# Fitting a nanobody to a MaoC family dehydratase

How can a binder grip a surface where charged side chains sit beside a phenylalanine and prolines? Charges need partners to repay the loss of surrounding water, while rings need close nonpolar packing. These strands and loops of a MaoC family dehydratase from a Deltaproteobacteria bacterium pose both problems.

Target sequence: MKVSFATYDELRGAIGREVALSDWVPVTQAQIDGFAAVTGAGEAPGLFLLSLWPRIGYGLLSLPEAAFSVNYGLESAHFFEPVRAGHRVRVRLAPSAVADVPGGVQINWRVAFEIEGRDGPALVAETVSRRYAR

Starting nanobody: QVQLVESGGGLVRTGGSLRLSCAASGSVRSVQRMKWYRQAPGLQREWIATINGEDKKVYASSVEGRFTGSRENEETVYLYLNNLEPEDTAVYYCEVLLNFDGRFYWGQGTQVTVSS

All structures and binding outcomes here are computational estimates, and none has been measured. Numbering is sequential along each chain, not by antibody convention. Residues belong to the nanobody unless marked as the target's. Each candidate is built from and compared with the running best, initially the starting nanobody.

## R33->V/N99->E

Problem: What does R33->V/N99->E, in CDR1 and CDR3, do?

Solution: It is predicted to strengthen binding and becomes the running best. R33's salt bridge with target E81 gives way to V33 grazing target F80; position 99 makes no steady contact either way. E95 gains a salt bridge with target R118, and G102 a backbone hydrogen bond to target R84. These may outweigh the lost bridge, Y37's lost hydrogen bond to target D119, and K35's new proximity to the like-charged target R118.

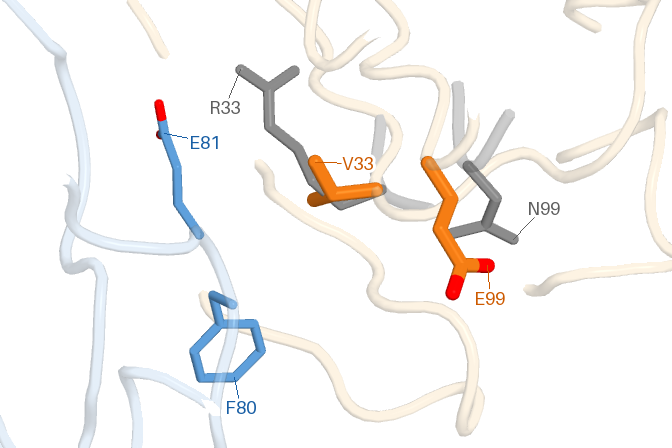
R33->V/N99->E with target F80 and E81; close-ups show old side chains gray, new ones orange and target residues blue. Dashes in these pictures mark polar contacts in a single prediction; the description keeps to bonds found in a majority of the models.

## K35->Y/L97->Y

Problem: How does K35->Y/L97->Y, in CDR1 and CDR3, fare?

Solution: It is strongly disfavored by the calculation, with no reliable complex. Previously, K35 formed a salt bridge with target E81 and hydrogen-bonded to target D119's backbone, while L97 rested on target P82. Tyrosine cannot supply that positive charge.

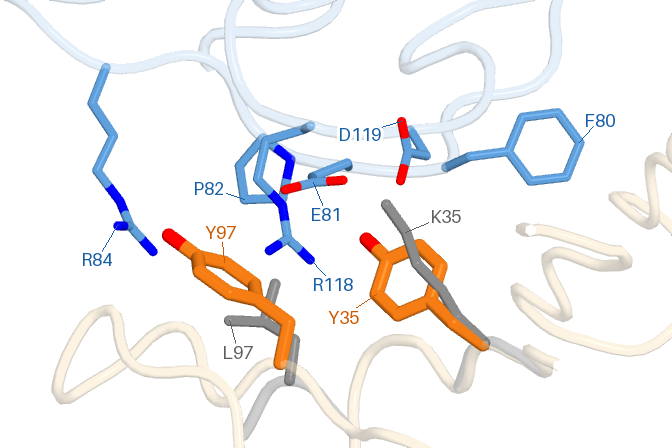
K35->Y/L97->Y overlaid on the earlier pose, with target E81, P82 and D119.

## V58->W/F104->M

Problem: What follows from V58->W/F104->M, in CDR2 and CDR3?

Solution: Weaker binding is predicted. Unlike valine, W58 reaches target R110 and V124, but it leaves target F80 while keeping P121. M104 keeps phenylalanine's contact with target R118 but loses E81. The wider reach apparently does not compensate.

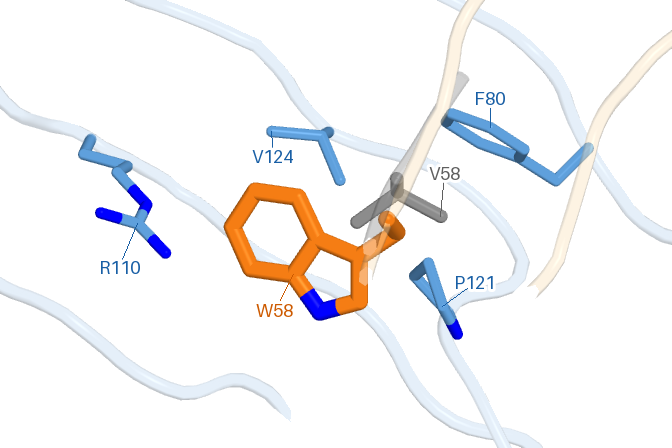
V58->W with target F80, R110, P121 and V124.

## T50->N/L97->M/F104->L

Problem: What about T50->N/L97->M/F104->L, across CDR2 and CDR3?

Solution: This is expected to hurt. N50 only brushes target F80, where threonine packed, M97 leaves target P82, and L104 loses target E81. N52's hydrogen bond also shifts from the backbone of target F79 to that of F80, suggesting a disturbed fit.

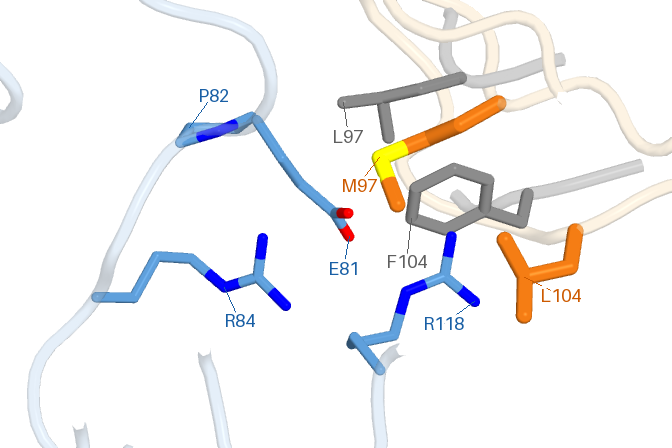
L97->M/F104->L with target E81, P82 and R118.

## T50->D/L97->F/F104->W

Problem: How does T50->D/L97->F/F104->W, at the same positions, compare?

Solution: It is expected to be a far weaker binder, and its placement is uncertain. Aspartate may be costly to bury against target F80, and the larger rings may crowd target P82 and R118.

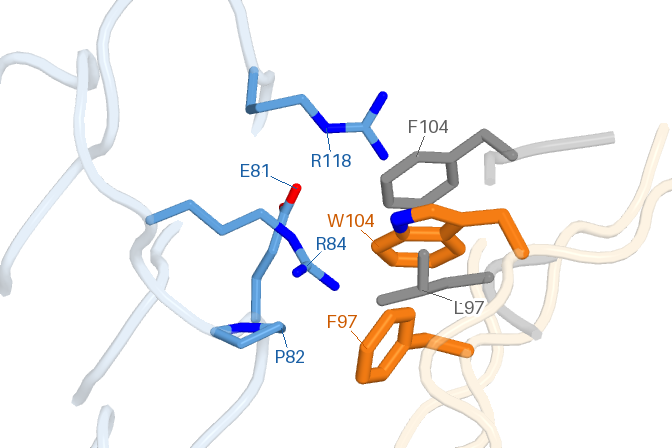
L97->F/F104->W with target E81, P82 and R118.

## K35->L/L97->F

Problem: What happens with K35->L/L97->F, in CDR1 and CDR3?

Solution: The prediction is strongly deleterious, with no dependable pose. Leucine cannot replace lysine's polar bonds to target E81 and D119, though phenylalanine beside target P82 could share the blame.

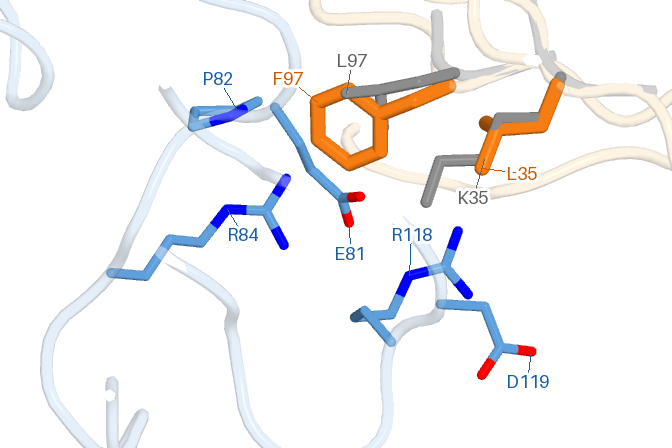
K35->L/L97->F overlaid on the earlier pose, with target E81, P82 and D119.

## V58->Y/E99->R

Problem: Where does V58->Y/E99->R, in CDR2 and CDR3, lead?

Solution: It is predicted to weaken binding greatly, leaving the complex unresolved. Tyrosine may not fit valine's place against target F80 and P121. E99 had no steady contact, but reversing its charge could matter at a distance.

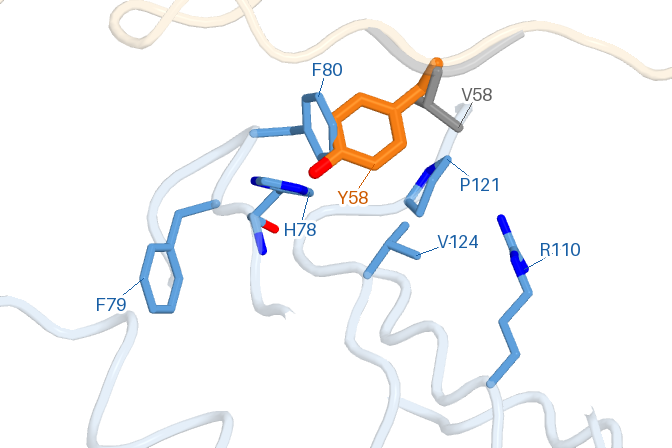
V58->Y overlaid on the earlier pose, with target F80 and P121.

## Q32->F/T50->Y/V58->A

Problem: What does Q32->F/T50->Y/V58->A, across CDR1 and CDR2, do?

Solution: The calculation heavily disfavors it and finds no trustworthy arrangement. Q32 had no steady contact, whereas T50 and V58 both met target F80. Enlarging one and shrinking the other plausibly spoils that fit.

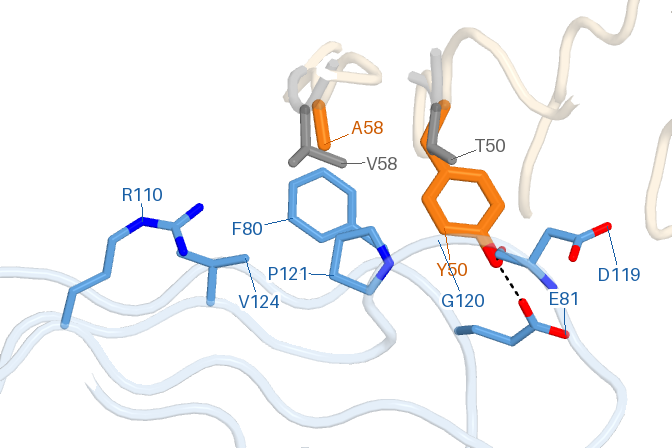
T50->Y/V58->A with target F80 and P121.

## N52->R/F104->I

Problem: How does N52->R/F104->I, in CDR2 and CDR3, fare?

Solution: It is predicted to be neutral, so the running best stays. Like asparagine, R52 hydrogen-bonds to target F79's backbone and lies against target F80. I104 keeps target R118 but loses E81, which L97 picks up. T50 leaves target F80, while K56 trades packing on target H78 for a hydrogen bond. Gains and losses seem to cancel.

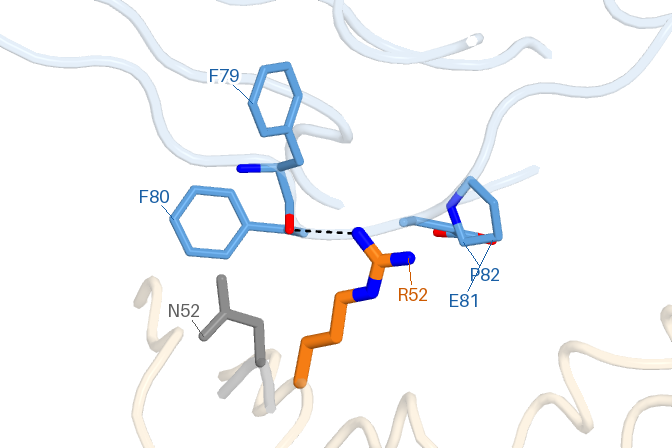
N52->R with target F79 and F80.

## V58->K/G102->Y

Problem: What comes of V58->K/G102->Y, in CDR2 and CDR3?

Solution: A much weaker binder is expected, without a credible pose. Lysine brings charge to the nonpolar contact with target F80 and P121. Tyrosine may hinder the backbone hydrogen bond that glycine made to target R84.

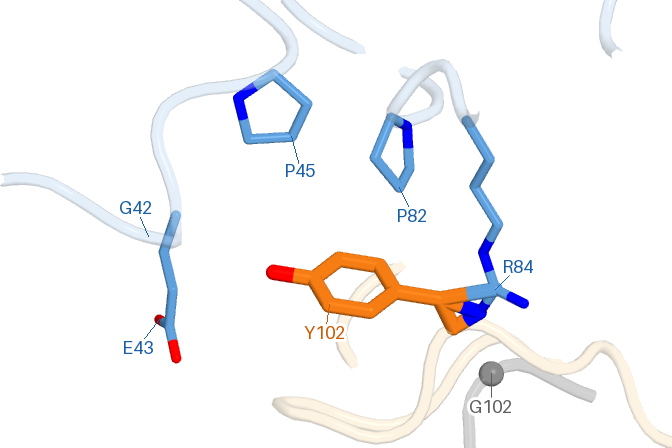
G102->Y with target P82 and R84.

## E54->A/K57->G

Problem: What is the effect of E54->A/K57->G, both in CDR2?

Solution: It is predicted to be beneficial and becomes the running best. Before and after, position 54 has no steady contact and position 57 only skims target F80, so the contacts do not explain the gain.

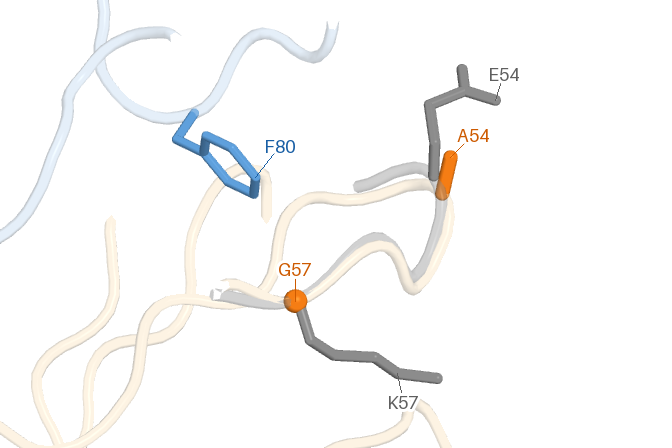
E54->A/K57->G with target F80.

## N52->R/K56->T

Problem: How does N52->R/K56->T, also within CDR2, compare?

Solution: It is disfavored by the calculation. R52 preserves asparagine's contacts, but the shorter T56 keeps only target F80, losing H78. T50 also leaves target F80, and F104 leaves target E81. Since N52->R appeared in a neutral candidate, threonine is the likelier cause.

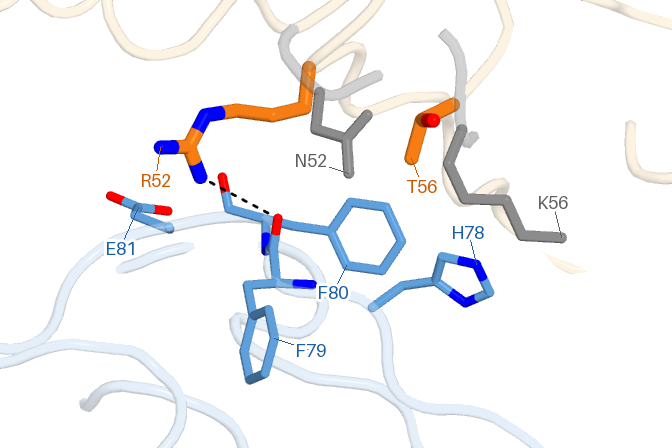
N52->R/K56->T with target H78, F79 and F80.

## T50->S/N52->K/L97->Y

Problem: What about T50->S/N52->K/L97->Y, across CDR2 and CDR3?

Solution: It is expected to hurt badly. All three positions keep their partners among target F79, F80 and P82, yet K35 loses its hydrogen bond to target D119's backbone. That loss may contribute, as may the ring at 97, but the cause is not isolated.

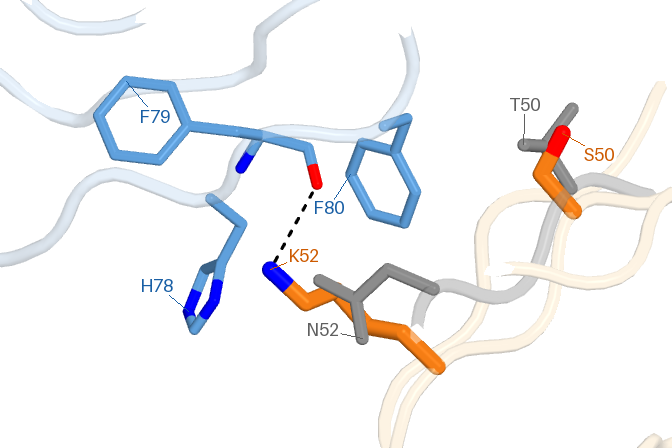
T50->S/N52->K with target F79 and F80.

## K35->L/G57->K

Problem: What does K35->L/G57->K, in CDR1 and CDR2, do?

Solution: Predicted binding weakens sharply, and no convincing pose emerges. Lysine at the peripheral position 57 was compatible with earlier complexes, which points to the loss of K35's bonds with target E81 and D119.

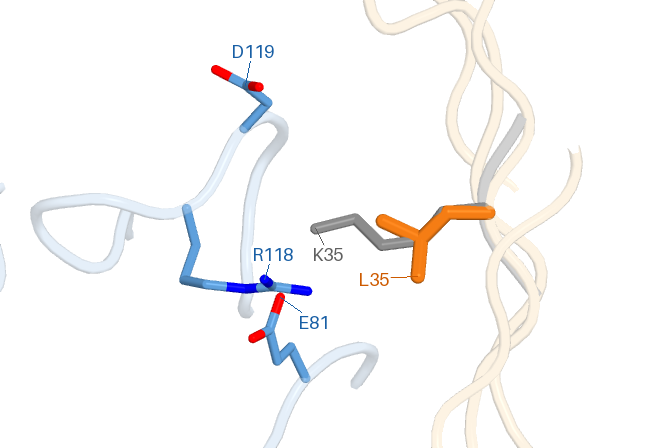
K35->L overlaid on the earlier pose, with target E81, R118 and D119.

## R29->L/K56->Q/G102->N

Problem: How does R29->L/K56->Q/G102->N, spanning all three CDRs, fare?

Solution: It is expected to be a stronger binder and becomes the running best. G102 had been just grazing target R84; N102 engages it through backbone and side-chain hydrogen bonding, a plausible source of the gain. Q56 keeps target H78 while releasing F80. Position 29 makes no steady contact either way.

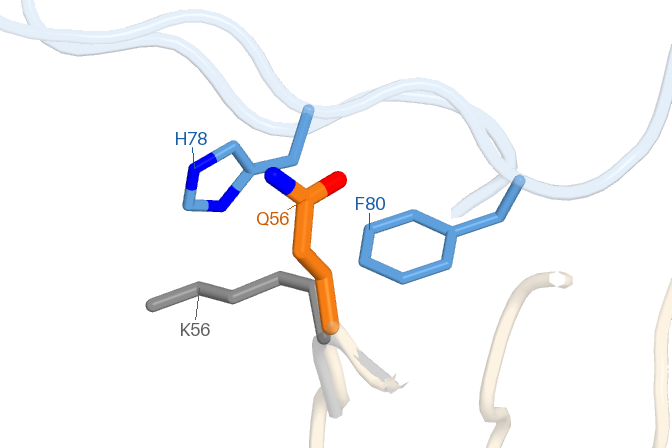
K56->Q with target H78 and F80.

## Q32->A/V58->I

Problem: What follows from Q32->A/V58->I, in CDR1 and CDR2?

Solution: It is predicted to weaken binding. A32 loses glutamine's faint touch on target P82. I58 keeps target F80 and P121 but loses V124, which valine had come to reach. N102's backbone bond to target R84 also disappears, hinting that small changes can shift the whole fit.

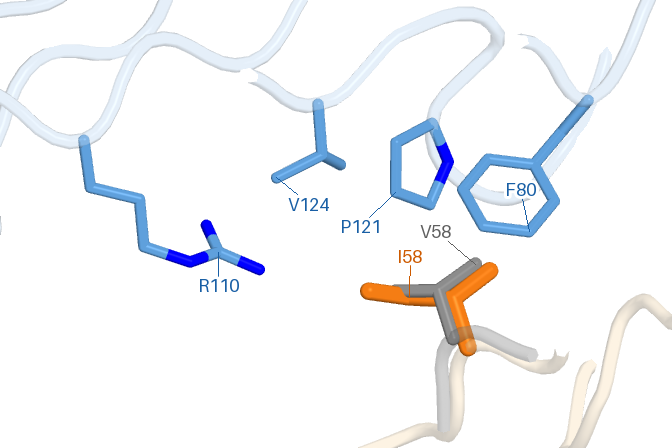
V58->I with target F80, P121 and V124.

## What this target wants

The overall best carries R29->L/R33->V/E54->A/K56->Q/K57->G/N99->E/G102->N. The calculation favors it far above the start and models its interface confidently.

Final nanobody: QVQLVESGGGLVRTGGSLRLSCAASGSVLSVQVMKWYRQAPGLQREWIATINGADQGVYASSVEGRFTGSRENEETVYLYLNNLEPEDTAVYYCEVLLEFDNRFYWGQGTQVTVSS

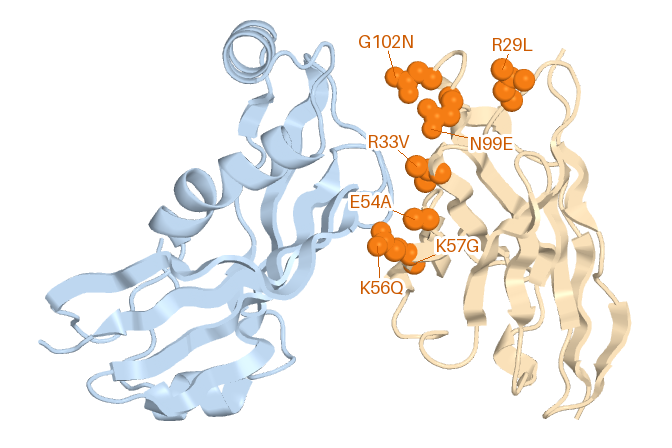
The final complex, with the target pale blue, the nanobody pale orange and side chains differing from the start as orange spheres.

The predictions favor complementary charges: K35 for target E81, also bonding to target D119's backbone, and E95 for target R118. They favor hydrogen bonding from N52 to target F79's backbone and from N102 to target R84, and a side chain at 56 that reaches target H78.

For packing, they favor compact T50 and V58 against target F80, framework W47 over target D119 to P121, L97 on target P82, and F104 against target E81 and R118.

They disfavor uncharged replacements for K35, aromatic rings at 97, and every substitution tried at 50 or 58. Because mutations always come in groups here, these single-position preferences remain inferences.